Side-chain replacements in a minibinder for a TPR repeat protein

The target was a TPR repeat protein from Prochlorococcus marinus.

Target sequence: MSGFGEQKKSKKKSNKKTTHSKEEIINQAFKFHSQGNIREATKYYQNFISQGFKDHRVFTNYGGILRNLGKLKEAELLTRKATELKPDFAMAHSNMGTILIDLGKLKEAELSTRKAIELNPYIANDHLNLGNILIELGKLKEAELSTRKAIELNPDLADAHYNLGIILKYLNKLDESIYCYQKAIDLKKDLKKAIAEMGVTMTLIGNYKEGLQKIKEGYGSIIFNHTTNSMKIEI

Starting binder sequence: MSFADLTEEEREEVEEEEEERAIRRRRRRLRRESLARKIARLIKALEEALENGDDEELIEELVAGINGYLGRLERVDRQ

Predicted structure:
């Protein structure tokens, strides 16, 4: 529930049952959002916007909801309006980074994520996201630095340990990579991608039987649901 | 922000992006299926080679093939 911590001391709710001031709408939207009531929070955010009101926190929070609903272009447009209203609001740049990653706009995502880090360098997920972007851009040593920073700030991020495993595998540090995948799995037992990648890396060091068992565990339903006896191997 | 609150230019951008994403999602699914079939056949071949005690050169070739296709599958999944 991004952005909620920025809400000021709420005002008393008015006794007017048929009208809501700008501040009443914001306060109710943030309250429902903090309670995990996304449906009601969305209604208040939409009401706020439909009345022509503008607030960088509303745009950021609702942009996050739109992202989670898969409405990525709408999320980008709204979150960009937040960055225009308050260019030093770190959370808007952080959220923009995640939206741009989902849209596949990696260079833009890097710029937004680095801006978020510049504004607030202590948010572990921003460093994790930068690491992920840098992996996709092939900047492995830089990705390692960012990913290790994410782990330093929050050692319990399973995805950060998984990403470090990926980076170390590409750097041909295979035993260290396996250790990182195991750490990710310890933190999140059903992290199928980490189980599968640990299996792949085990085959690279000659541990074929256990490696295959891990690959089957991590990818099993996807890989074996497509097996046919009639297919030829074309290697 | 609802679709009705967008400018006409913004609505066009949203619609174009959604169409492009649908095409990419469909292509991604087909790529995953193709890769999964190749991986499954190679895993079966490697299991047979290990069971039969086939030589290390064949095992290494099958492992390289599996890892190559899994690498492609990983990149598809990271998108």

All structures and changes in binding described here were computed, and none was measured experimentally.

The first step made the binder replacements D5Y and A36L, and predicted affinity rose. D5, in the N-terminal loop, had only grazed the target, whereas Y5 lay against target I49, Y62 and L78 and hydrogen-bonded to target E74. L36, in the first helix, brushed target Y219, I222 and M231. Tyrosine plausibly suited its site by offering both a nonpolar ring and a hydroxyl. This variant became the parent sequence.

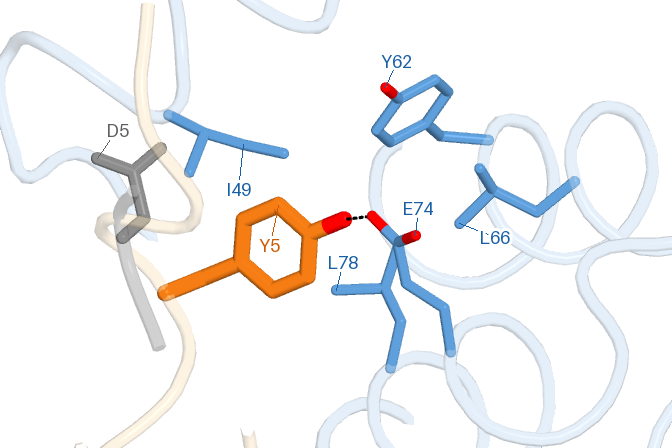
D5Y near target I49, Y62, L66, E74 and L78, with the old side chain gray, the new one orange and target residues blue. In every panel, a dashed line is a polar contact in that particular model; a bond that most other predictions lack is treated as absent in the text.

R37K, L46V and L50A, all in the first helix, were disfavored by the calculation and discarded. V46 still met target L212, but K37 lost the arginine's contact with target F224, and A50 no longer reached target Y208. The shorter side chains probably covered less nonpolar surface.

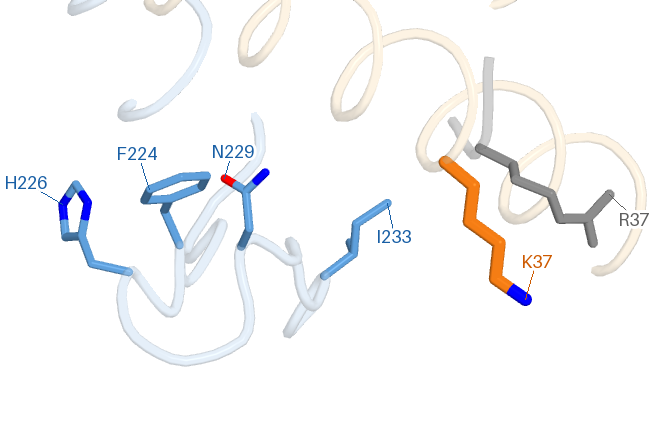
R37K with target F224, H226, N229 and I233.

With E10A, E13S and L50I, the binder was predicted to bind far worse, and the parent sequence was kept. No reliable pose emerged. In the parent, binder E10 had rested on target L77 and formed a salt bridge with target K81, which alanine cannot do, while binder L50 had touched target Y208. Binder E13 had made only glancing contacts.

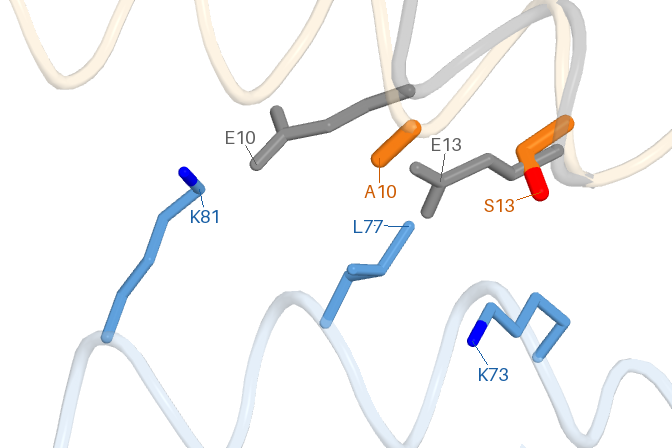
E10A and E13S, overlaid on the parent's pose, with target K73, L77 and K81.

Y5N, R41Y and L46V were far inferior by the score and were dropped. This variant could not be placed with confidence either. Binder R41 had lacked a stable contact, so likelier causes were the loss of the Y5 ring from the patch around target I49 and L78, or the shorter side chain facing target L212.

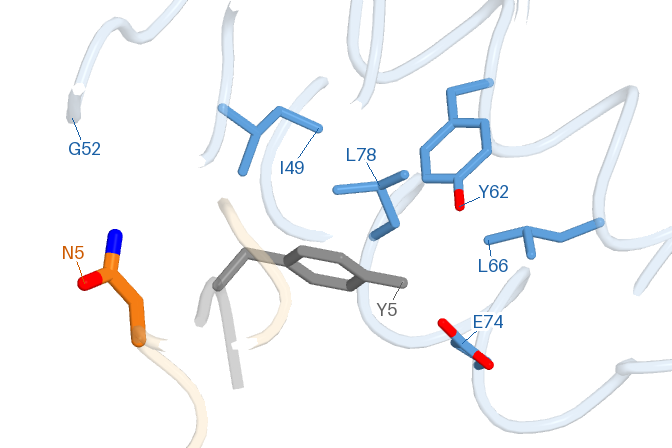
Y5N, overlaid on the parent's pose, with target I49, G52, Y62, L66, E74 and L78.

Predicted affinity fell steeply with M1R, L6S and E10Y, which were not retained. The pose was uncertain, but binder L6 and E10 had both covered target L77, whereas M1 had been peripheral. Serine offers little nonpolar surface, and tyrosine cannot supply a negative charge to target K81.

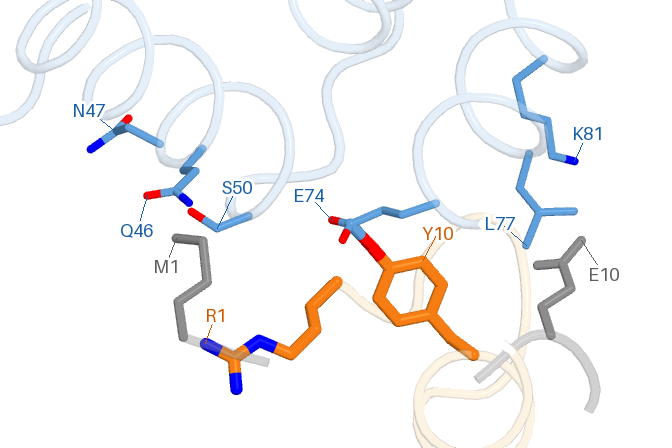
E10Y and M1R with target Q46, N47, S50, E74, L77 and K81.

The next step, R21E with E60R, was favored by the calculation and gave a new parent sequence. Binder position 21 drew back from target L72, and position 60, in the second helix, still only skimmed target Y208. Elsewhere, binder E56 regained a hydrogen bond to target Y208. The replaced residues' own contacts did not explain the gain.

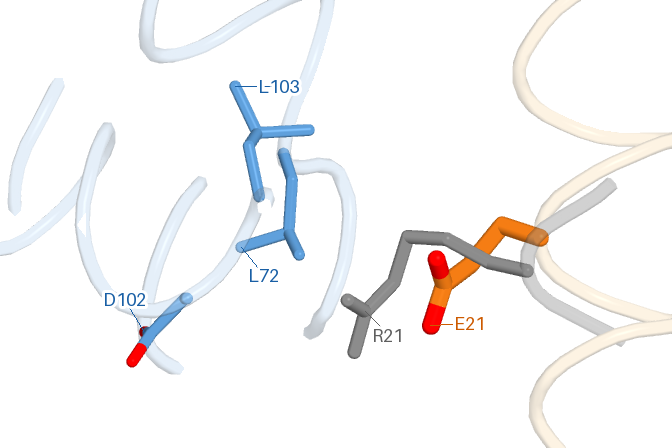
R21E with target L72, D102 and L103.

E17S and L73R were predicted to destabilize the complex and were set aside. Binder S17 kept its contact with target K73, but binder R73 largely lost the leucine's packing against target Y219. Binder R78 also lost its hydrogen bond to target N163. Leucine may have been the better partner for that aromatic ring.

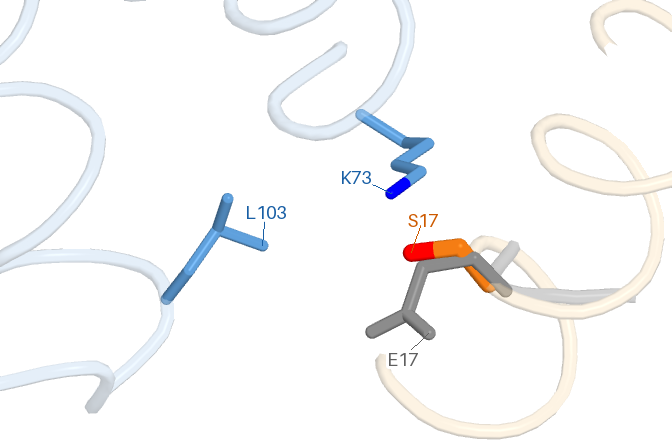
E17S with target K73 and L103.

R11K and E21Q raised predicted affinity and were carried forward. Binder position 11 had no lasting contact before or after. Q21 lightly touched target D102 and L103 as well as L72, and binder R24 gained a hydrogen bond to the backbone of target L103. Removing a negative charge near target D102 may have helped.

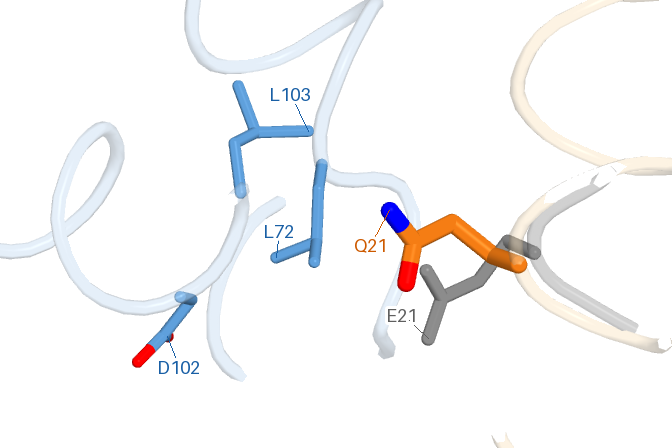
E21Q with target L72, D102 and L103.

S2N, I43A and G71N left predicted affinity essentially unchanged, so the parent sequence stood. Where glycine had hardly reached the target, binder N71 hydrogen-bonded to target K169 and leaned on Y170. However, A43 gave up the isoleucine's contact with target I215, and gain and loss may have canceled. Binder N2 made no stable contact.

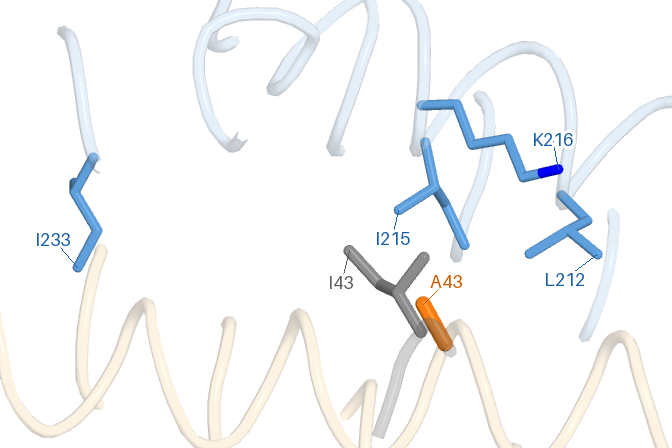
I43A with target L212, I215, K216 and I233.

The combination M1S, L70A and G71N was strongly favored by the calculation and became the parent sequence. Binder N71 again engaged target K169 and Y170, this time with binder I43 intact, while S1 stayed clear of the target. A70 kept the contact with target V200 but left Y219, which binder I39 now met. Binder L36 and I43 gained contacts with target I233 and L212, respectively. The small alanine may have let the helices settle differently, although its effect was not isolated.

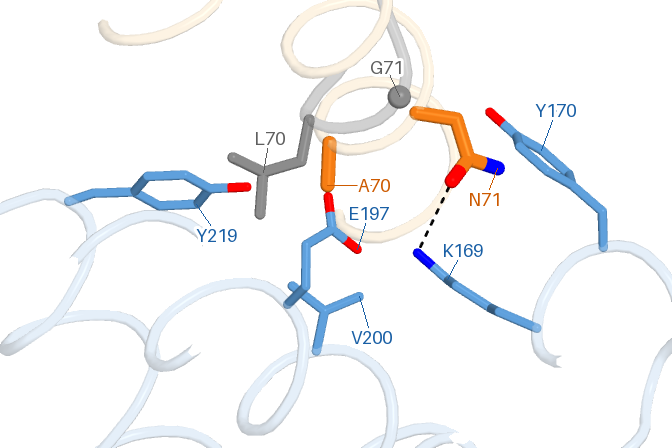
L70A and G71N with target K169, Y170, E197, V200 and Y219.

L36F and A40F were about equal to the parent by the score and were not adopted. Binder F36 added target I222 and M231 to the leucine's partners, Y219 and I233. F40 reached the latter pair too, where alanine had made no stable contact. This surface accommodated aromatic rings, but the extra contact brought no predicted benefit.

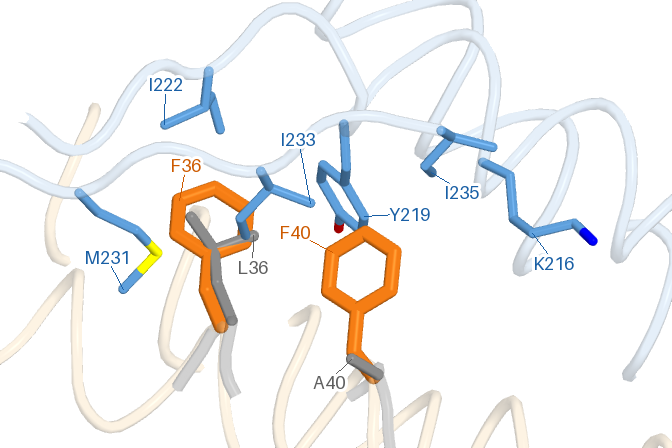
L36F and A40F with target K216, Y219, I222, M231, I233 and I235.

Predicted affinity held steady with L6F and E74D, and the parent sequence remained. Binder F6 spread from target L77 onto target E74 and K81, while neighboring Y5 traded its hydrogen bond to target E74 for bonds to the target backbone. Binder D74, like the glutamate, hydrogen-bonded to target Y162 and touched I166, suggesting that either acid could serve.

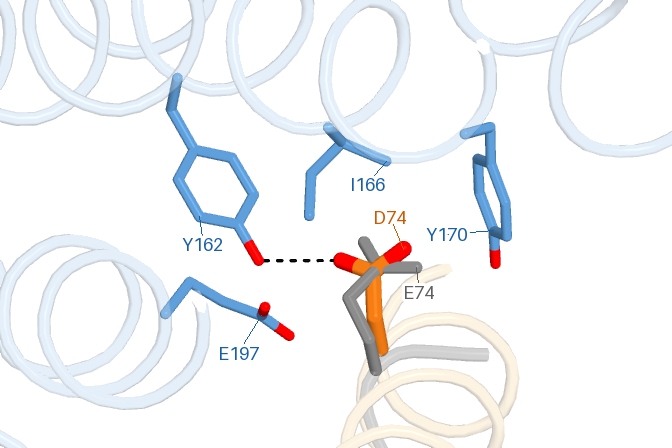
Binder E74D with target Y162, I166, Y170 and E197.

L36K and E74K lowered predicted affinity and were discarded. Binder K36 lost the leucine's contacts with target Y219 and I233. Binder K74 formed a salt bridge with target E197, but it abandoned target Y162 and I166 and lay near the positive charge of target K169. The new ion pair apparently could not offset these costs.

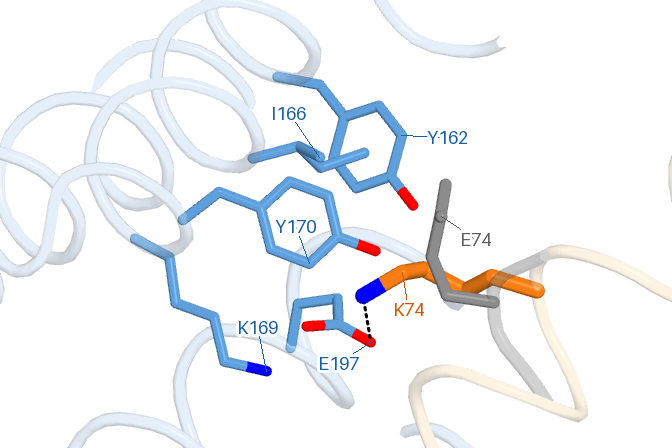
Binder E74K with target Y162, I166, K169, Y170 and E197.

V14F, V63L and N67E were predicted to bind much worse and were not kept. No dependable pose was obtained. In the parent, binder V14 had fitted against target K73 and E74, and binder V63 against target T203, L204 and Y208. Binder N67 had hydrogen-bonded to target K169 beside V200 and L204. Added bulk, or a charge next to nonpolar residues, may have disrupted these sites.

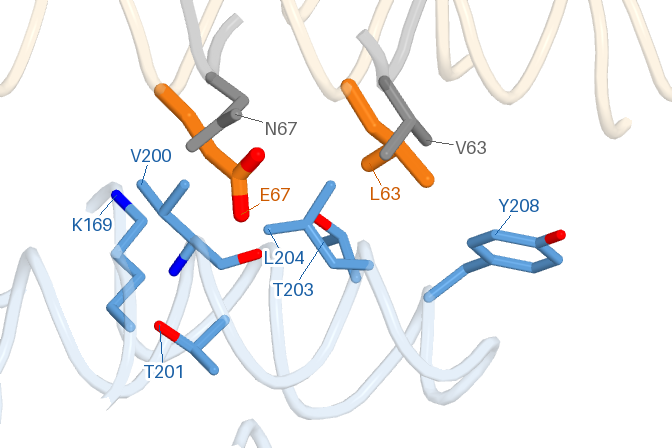
V63L and N67E, overlaid on the parent's pose, with target K169, V200, T201, T203, L204 and Y208.

The calculation was indifferent to I39L and A40G, leaving the parent sequence in place. Binder L39 met target Y219 as isoleucine had, and position 40 still had no stable partner. Either aliphatic isomer seemed adequate beside this ring.

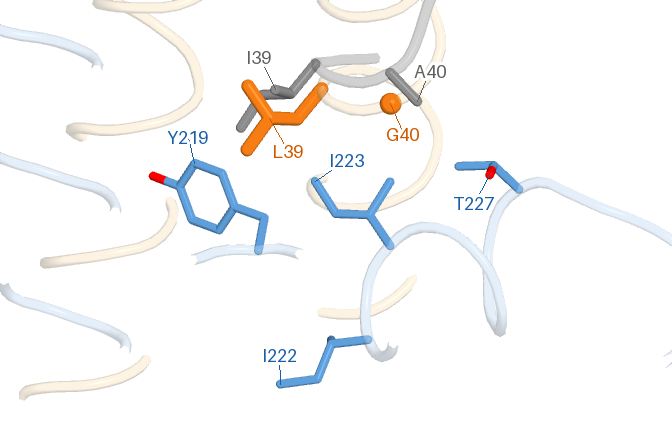
A40G and I39L with target Y219, I222, I223 and T227.

L36I, I39M and L50K proved inferior by the score and were dropped. Binder I36 retained target I233 but lost Y219, while M39 and K50 still touched target Y219 and Y208, respectively. Binder I43 also slipped from target I215. Poorer shape matching, or the charge beside target Y208, could have been responsible.

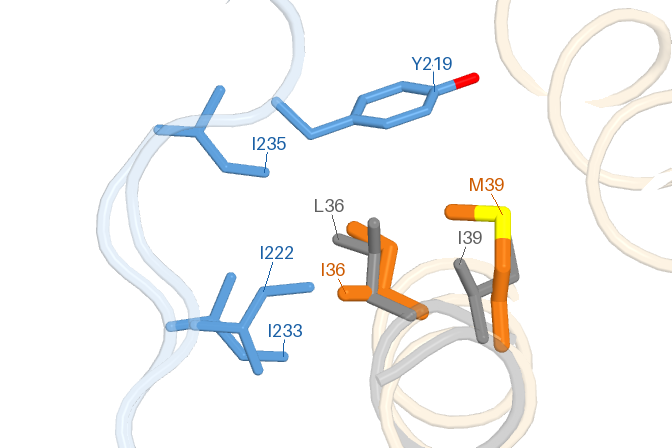
L36I and I39M with target Y219, I222, I233 and I235.

L46Y and R60M were predicted to destabilize the complex greatly and were not adopted. Binder Y46 reached target Y208 in addition to L212, and M60 made only a faint new contact with that tyrosine. Meanwhile binder L50 lost target Y208, V63 lost target L204, and N67 lost its hydrogen bond to target K169. The large ring may have displaced its neighbors.

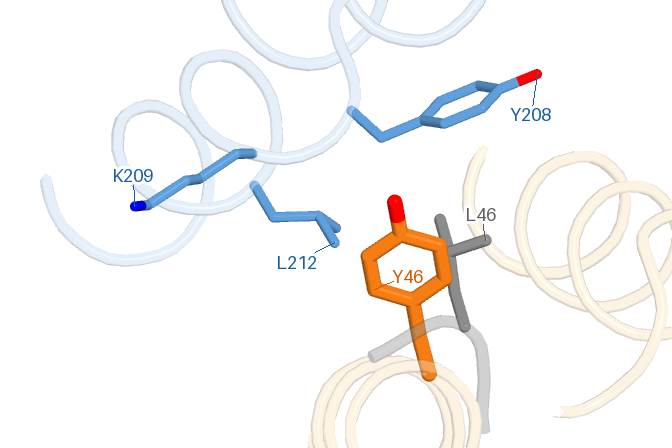
L46Y with target Y208, K209 and L212.

The best design overall was therefore the parent sequence established by M1S, L70A and G71N, which also carried D5Y, R11K, R21Q, A36L and E60R. It was predicted to bind far better than the starting binder, with a confidently modelled interface.

Final binder sequence: SSFAYLTEEEKEEVEEEEEEQAIRRRRRRLRRESLLRKIARLIKALEEALENGDDEELIRELVAGINGYANRLERVDRQ

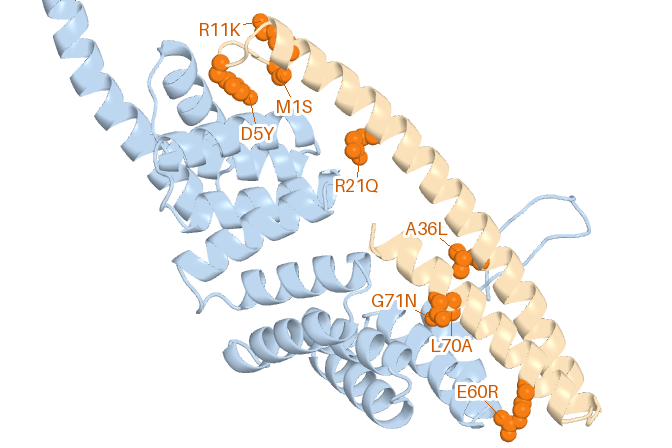
The whole final complex, with the target pale blue, the binder pale orange and side chains that differ from the start as orange spheres.

Because replacements were always made in groups, preferences at single positions remained inferences. Near the binder's N-terminus, the predictions favored tyrosine at position 5 for target I49, E74 and L78, leucine or phenylalanine at 6 for target L77, and glutamate at 10 for target K81. Neutral glutamine appeared to suit position 21, near target D102.

Across target L204, Y208, L212, I215, Y219 and I233, the predictions favored nonpolar side chains of fitting size: leucine or phenylalanine at binder position 36, isoleucine or leucine at 39, isoleucine at 43, leucine at 46, 50 and 73, and valine at 63. Beside these, they favored alanine at 70 together with asparagines at 67 and 71 to hydrogen-bond to target K169, and an acid at 74 for target Y162. The changes to avoid, judging by the disfavored variants, were removing the acid at binder position 10, placing positive charge at 36, 50, 73 or 74, altering the leucines at 46 and 50, and adding bulk at 14 or 63.